# Fitting a minibinder to NirD, edit by edit

The surface covered by this binder was a patch of strands, loops and a short stretch of helix on NirD, the small subunit of nitrite reductase from Paenibacillus. It mixed nonpolar methionine, cysteine and proline with glycines, histidine and side chains of both charges.

The target sequence: METNTTTNRIRIANLNEIDRRGARTVRIHDTEIAVFRLSDGSVHALENRCPHKGGRLSEGMICGSAIHCPLHDWKVDLSTGRVQEPDTGCVTAYPTEIDGESGAVYIVI

The starting design, a helical minibinder of 93 residues: MSKKEIRRKILRLLKKNSKEIEKVLKEFRKVFSKASKKIRREYRRASREYRMFKRPVKKSDLSKKELRDLLEIIEWLIEVIKKLKKVIKKVLQ

Here is the predicted structure of the unmutated complex.
Amino acid sequence: METNTTTNRIRIANLNEIDRRGARTVRIHDTEIAVFRLSDGSVHALENRCPHKGGRLSEGMICGSAIHCPLHDWKVDLSTGRVQEPDTGCVTAYPTEIDGESGAVYIVI
Amino acid sequence: MSKKEIRRKILRLLKKNSKEIEKVLKEFRKVFSKASKKIRREYRRASREYRMFKRPVKKSDLSKKELRDLLEIIEWLIEVIKKLKKVIKKVLQ
Repeated sequence: METNTTTNRIRIANLNEIDRRGARTVRIHDTEIAVFRLSDGSVHALENRCPHKGGRLSEGMICGSAIHCPLHDWKVDLSTGRVQEPDTGCVTAYPTEIDGESGAVYIVI
Repeated sequence: MSKKEIRRKILRLLKKNSKEIEKVLKEFRKVFSKASKKIRREYRRASREYRMFKRPVKKSDLSKKELRDLLEIIEWLIEVIKKLKKVIKKVLQ
């Protein structure tokens, strides 16, 4: 009925395996993706490479709704993947889903 | 709690605890390999967040959500330092 050519759900972790204000990494195909859990419990996924000098965003600091890159403190919006002004650039942001019963966390690609 | 009150609390906690945090993080490097996987992970996160959080806390344009996260960070650092001190003491005895 509905075509399924553009939606894949990849289970990457259980929610309890990701600390609040923490991150976990996963490699999908040739891309390393960082999965962040915010203080409010929400989960966000970004390409794990800061557009500036390639810092690993998973090694940064979550503050508010952004991840601060560990190399030069560039702020990347966790929902959009956009770098906050005055800096520029973006990284891919991936939709996430959480199974409320099992706690399974999925990336949608 | 207002943004001004949150910022003031963050700065007081930092002033009160920064020497102790820095001392314990430096000392813990000596016993890192002997700590559990969980404690090693907490140490890495504490070391990273302490280094990084000091720069944003000084900015005047922080949102209340950002200030609450920074407050959580310094409060969490204080608690982690207590754990790391216990590990240092146990390993060096």

All structures and binding effects described here were computed, not measured.

At the start, the binder met NirD through its second and third helices and the loop between them. A script chose the edits, building each candidate from the best design so far.

## 1. Positions 70 and 73

With L to Y at position 70 and I to S at position 73, predicted binding strength fell sharply. On the binder's third helix, L70 had rested against target C63, and I73 against target R21 and M61. The candidate could not be placed reliably on NirD. Tyrosine may have crowded its site, or serine may have left a gap.

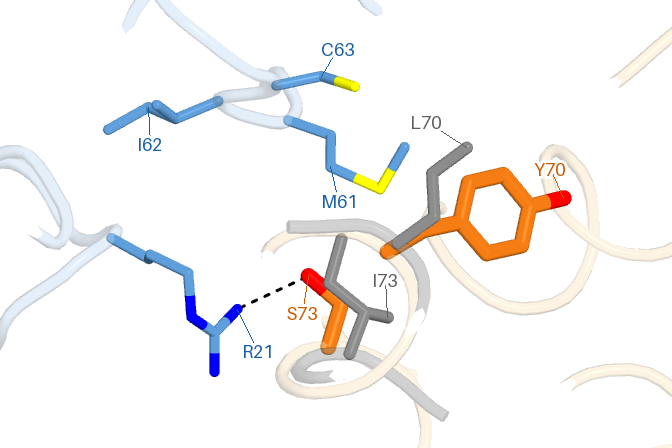
L to Y at position 70 and I to S at position 73, with old side chains gray, new ones orange, and target R21, M61 and C63 blue. These views use one predicted model apiece and draw its polar contacts as dashes; the description keeps to bonds found in a majority of the models.

## 2. Positions 48, 52 and 73

When R to Y at position 48, M to G at position 52 and I to W at position 73 were introduced, the modelled complex was far weaker. Binder R48 had formed a salt bridge with target E59, while binder M52 had lain across target G60, M61, H68 and P70. No dependable pose emerged. Tyrosine lacks arginine's charge, glycine has no side chain to pack and tryptophan needs extra room, so any of these could have hurt.

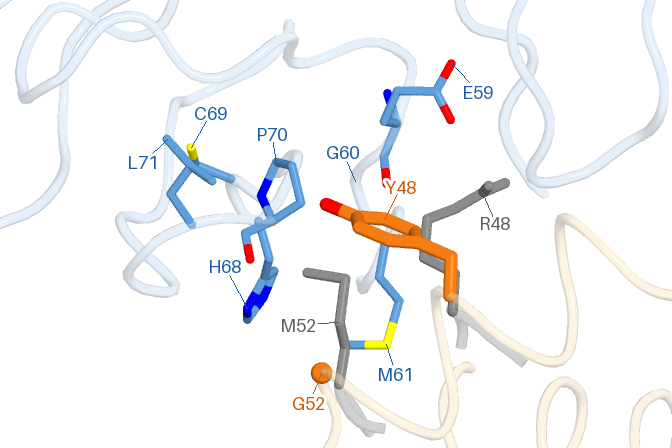
R to Y at position 48 and M to G at position 52, overlaid on the earlier pose beside target E59, M61, H68 and P70.

## 3. Positions 45, 49 and 73

For predicted binding, R to S at position 45, E to L at position 49 and I to L at position 73 were together very harmful. All three original residues had engaged target R21: R45 by a hydrogen bond to its backbone, E49 by a salt bridge and I73 by packing. Disturbing them together may explain why the binder's placement became uncertain.

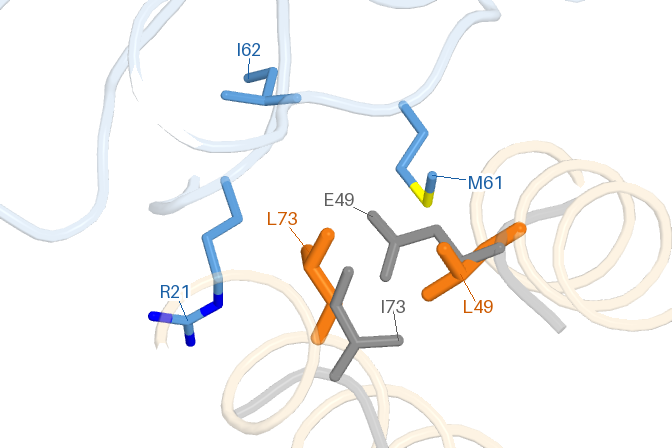
E to L at position 49 and I to L at position 73, near target R21, M61 and I62.

## 4. Positions 56 and 86

Against the starting design, P to E at position 56 with K to I at position 86 was predicted to bind better. Binder P56 had only grazed target M61 and H68. Glutamate packed against both and formed a salt bridge with target K75, although binder F53 loosened its contact with target M61.

Position 86 had no lasting target contact before or after, making position 56 the likelier, though unproven, source of the gain. Removing a proline may also have steadied the second helix. Both edits were carried forward.

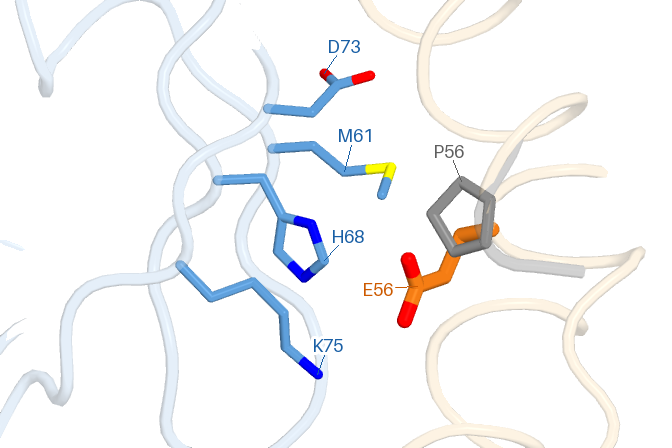
P to E at position 56, with target M61, H68, D73 and K75.

## 5. Positions 48 and 70

Binding after R to M at position 48 and L to I at position 70 was expected to be much weaker. Binder R48 had hydrogen-bonded to the backbone of target E59, and binder L70 had touched target C63. Methionine cannot donate that bond, and isoleucine branches differently from leucine, but without a trustworthy pose the cause stayed open.

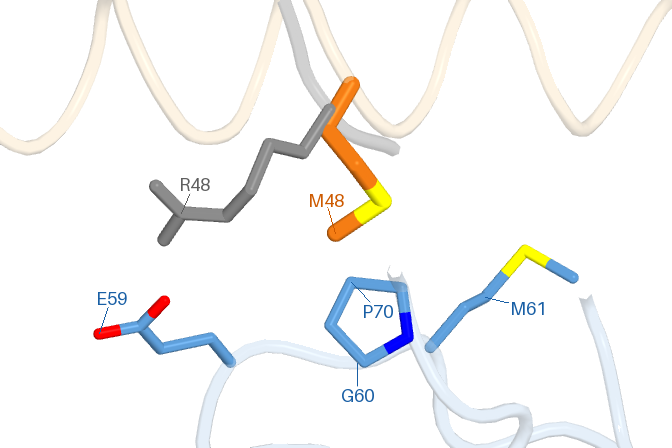
R to M at position 48, overlaid on the earlier pose beside target E59, G60, M61 and P70.

## 6. Position 65

With K to M at position 65, computed binding strength held about steady. In the binder's loop, lysine had touched target G64 and formed a salt bridge with D40. Methionine lost the bridge but packed against target L38, D40 and G64, apparently an even trade. The edit was not kept.

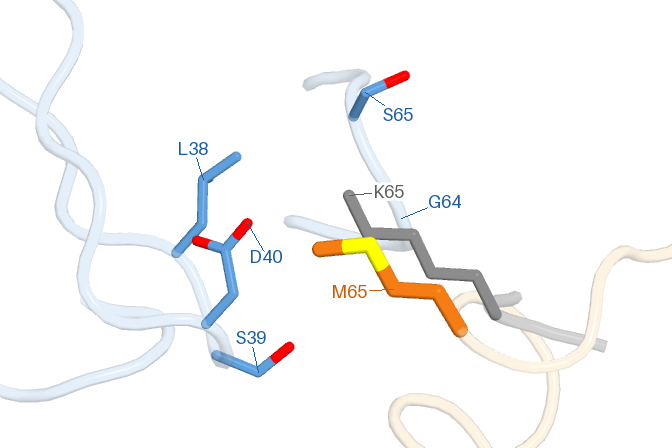
K to M at position 65, with target L38, D40 and G64.

## 7. Position 53

When F to Y at position 53 was introduced, the predicted complex was weaker. Either ring only brushed target M61, and binder M52 gained a contact with target D73. These contacts did not explain the cost of the added hydroxyl.

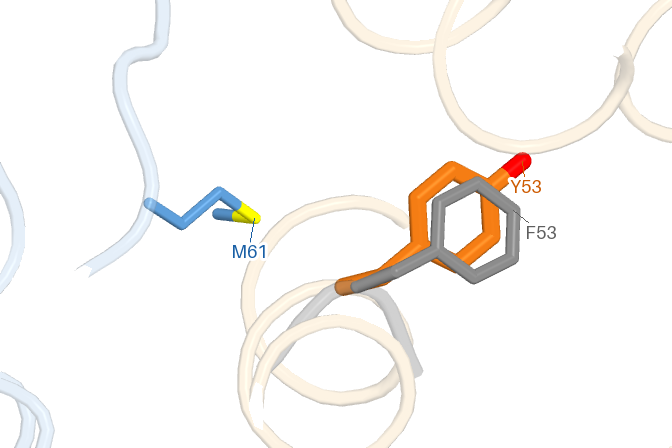
F to Y at position 53, beside target M61.

## 8. Positions 56, 70 and 76

Together, E to Y at position 56, L to N at position 70 and W to Y at position 76 badly harmed predicted binding. Binder Y56 packed against target M61, C63 and H68, but a hydrogen bond replaced the salt bridge to target K75. Binder N70 scarcely reached target C63, and position 76 stayed at the fringe of target R21.

Losing the charge pair or leucine's nonpolar packing may have outweighed the gains, which included a salt bridge from binder R45 to target D19.

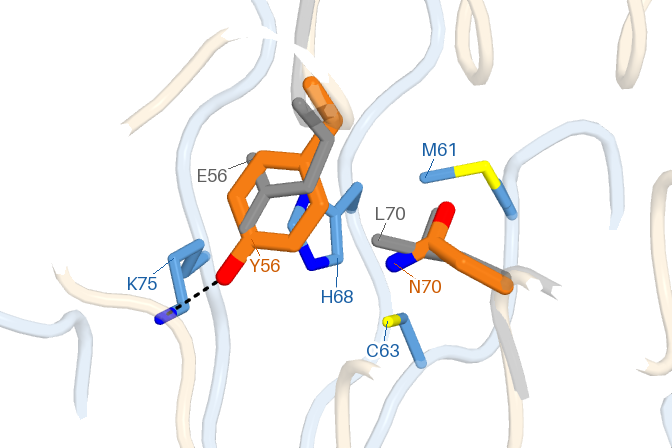
E to Y at position 56 and L to N at position 70, with target M61, C63, H68 and K75.

## 9. Position 45

Compared with the best design so far, R to H at position 45 gave far worse predicted binding. Arginine had hydrogen-bonded to the backbone of target R21 and G60, whereas histidine only skimmed G60. Elsewhere, a hydrogen bond to target S39 passed from binder D69 to E72. Because this edit stood alone, it suggested that arginine's reach and hydrogen-bond donors mattered here.

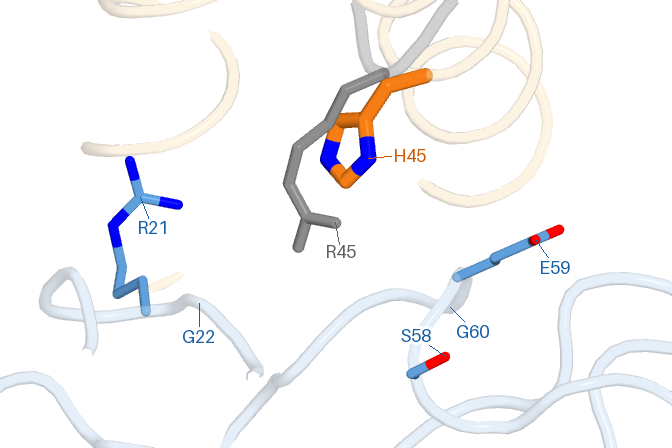
R to H at position 45, with target R21, G22, S58 and G60.

## 10. Positions 55 and 73

Modelled binding after R to L at position 55 and I to L at position 73 was much weaker. Binder R55 had hardly touched target D73, while binder I73 had sat against target R21 and M61. No clear binding arrangement remained. Leucine's shape may have fitted poorly at 73, though losing a positive charge near target D73 could also have counted.

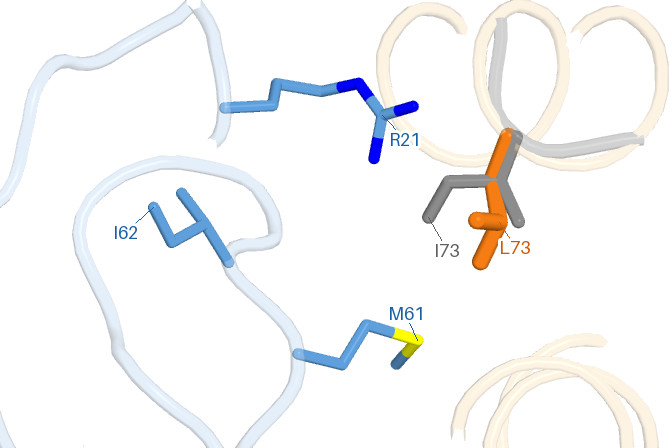
I to L at position 73, overlaid on the earlier pose beside target R21, M61 and I62.

## 11. Positions 55, 66 and 73

For the candidate with R to N at position 55, E to F at position 66 and I to W at position 73, predicted binding strength dropped steeply. Binder E66 had leaned on target C63, and binder I73 on target R21 and M61. Large rings might have crowded these sites, but the new pose was too uncertain to tell.

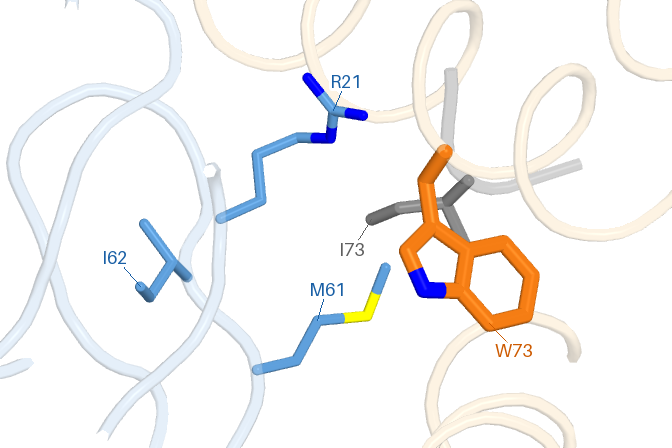
I to W at position 73, with target R21, M61 and I62.

## 12. Positions 52, 55 and 73

Once M to R at position 52, R to N at position 55 and I to K at position 73 were introduced, the computed complex was far weaker. Binder M52 and I73 had both offered nonpolar surface to target M61. Charged replacements would probably be costly to bury there, although no reliable placement was available to support that reading.

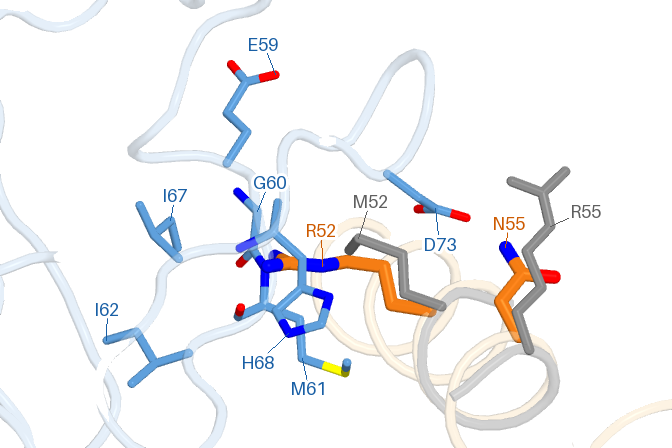
M to R at position 52 and R to N at position 55, overlaid on the earlier pose beside target M61, H68 and D73.

## 13. Positions 10, 55 and 60

For predicted binding, I to T at position 10, R to K at position 55 and S to T at position 60 were together beneficial. Where arginine had only grazed target D73, lysine packed against it and formed a salt bridge. Binder R51 also paired with that aspartate.

Positions 10 and 60 made no steady contact with NirD, so better charge pairing was a plausible explanation, though the lysine was not tested alone. All three edits were carried forward.

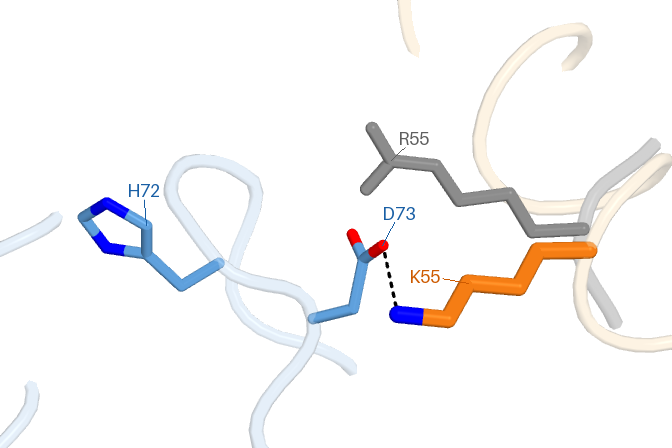
R to K at position 55, with target H72 and D73.

## 14. Positions 56 and 65

Set against the best design so far, E to F at position 56 with K to R at position 65 was predicted to be roughly equivalent. Phenylalanine gave up the salt bridge to target K75 but extended the packing from target M61 and H68 to C63, perhaps in compensation. Arginine preserved lysine's contacts with target D40 and G64. Neither edit was kept.

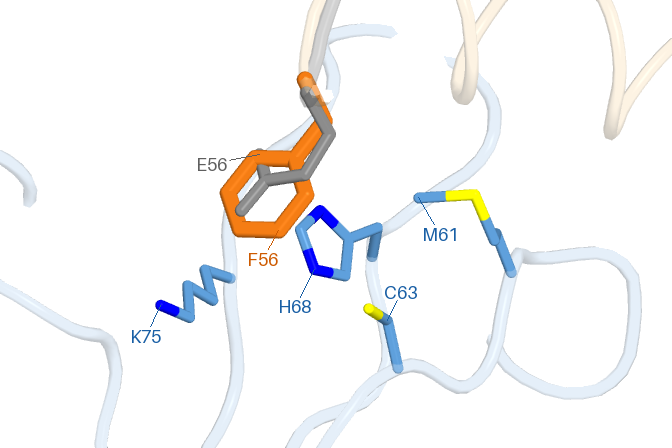
E to F at position 56, with target M61, C63, H68 and K75.

## 15. Positions 52 and 55

Binding after M to H at position 52 and K to E at position 55 was predicted to be much weaker. Binder M52 had covered target G60, M61, H68 and P70, and binder K55 had paired with target D73. The candidate found no convincing pose. Histidine may have matched that patch poorly, and glutamate may have repelled the aspartate.

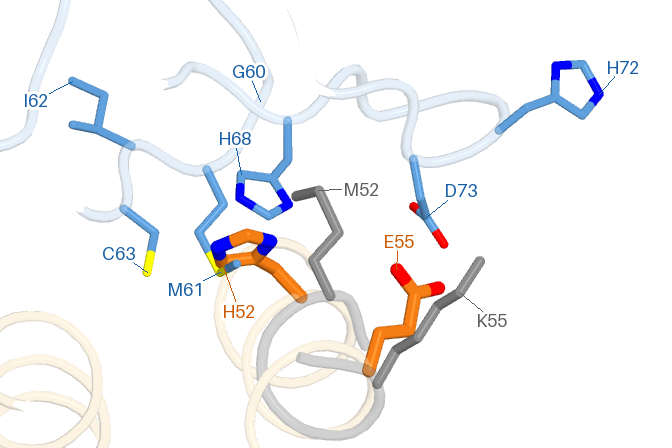
M to H at position 52 and K to E at position 55, overlaid on the earlier pose beside target M61, H68 and D73.

## 16. Position 65

With K to Y at position 65, predicted binding strength grew. The binder shifted on NirD, and this position left target D40 and G64. Tyrosine packed against target M61, C63 and H68 and hydrogen-bonded to H68 and D73. A ring tipped with a hydroxyl may have suited that site in a way that methionine and arginine had not.

In the new pose, binder K38 and R41 formed salt bridges with target D19, while binder R51 and K55 lost theirs with target D73. The gain may therefore have reflected the whole rearrangement. The edit was kept.

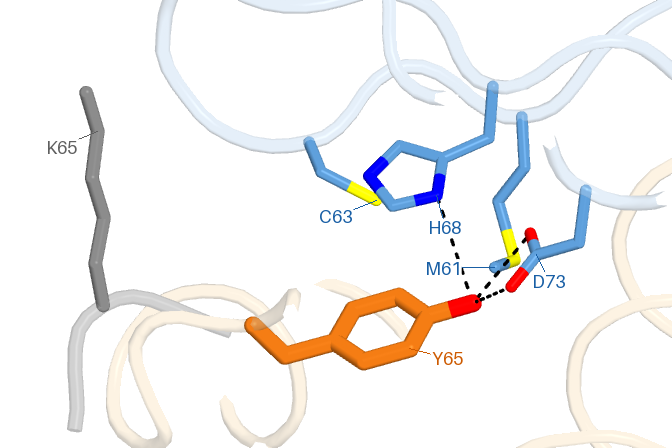
K to Y at position 65, with the two binders overlaid beside target M61, C63, H68 and D73.

## What NirD wants from a binder

Candidate 16 was the best design overall: MSKKEIRRKTLRLLKKNSKEIEKVLKEFRKVFSKASKKIRREYRRASREYRMFKKEVKKTDLSKYELRDLLEIIEWLIEVIKKLKIVIKKVLQ

It carried T10, K55, E56, T60, Y65 and I86 as its changes. Its interface was modelled with confidence, and it was predicted to bind far better than the starting design.

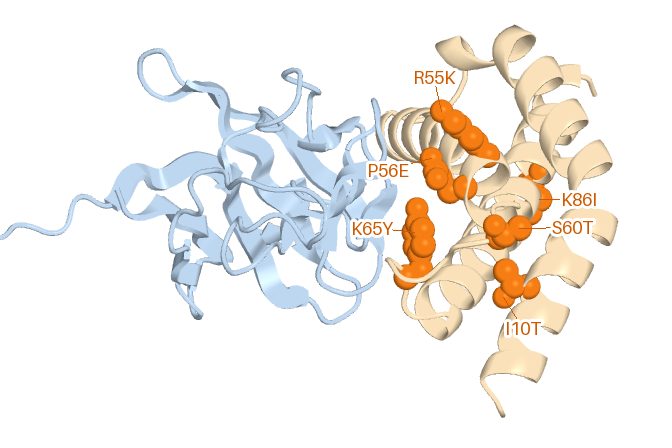
The final complex, with NirD pale blue, the binder pale orange and side chains that differ from the start as orange spheres.

The predictions favored nonpolar cover for target M61, C63, H68 and P70, supplied by binder M52, I73 and Y65, with the tyrosine adding hydrogen bonds. Y65 was supported by an isolated edit. Every candidate that altered M52, I73, R48 or L70 fared far worse, but those positions were never edited alone.

Around that patch, they favored long polar side chains. Arginine at 45 had the clearest support, and ended up hydrogen-bonded to the backbone of target S58 and G60. Complementary charges completed the final interface: binder K38 and R41 with target D19, binder E49 with target R21, and binder K64 with target D73 and D87. Position 56 appeared more tolerant, accepting glutamate or phenylalanine before the pose shifted.

The predictions argued directly against histidine at 45 and tyrosine at 53. More tentatively, they discouraged glycine or polar residues at 52, an acid at 55, and replacing the isoleucine at 73, even with something as similar as leucine.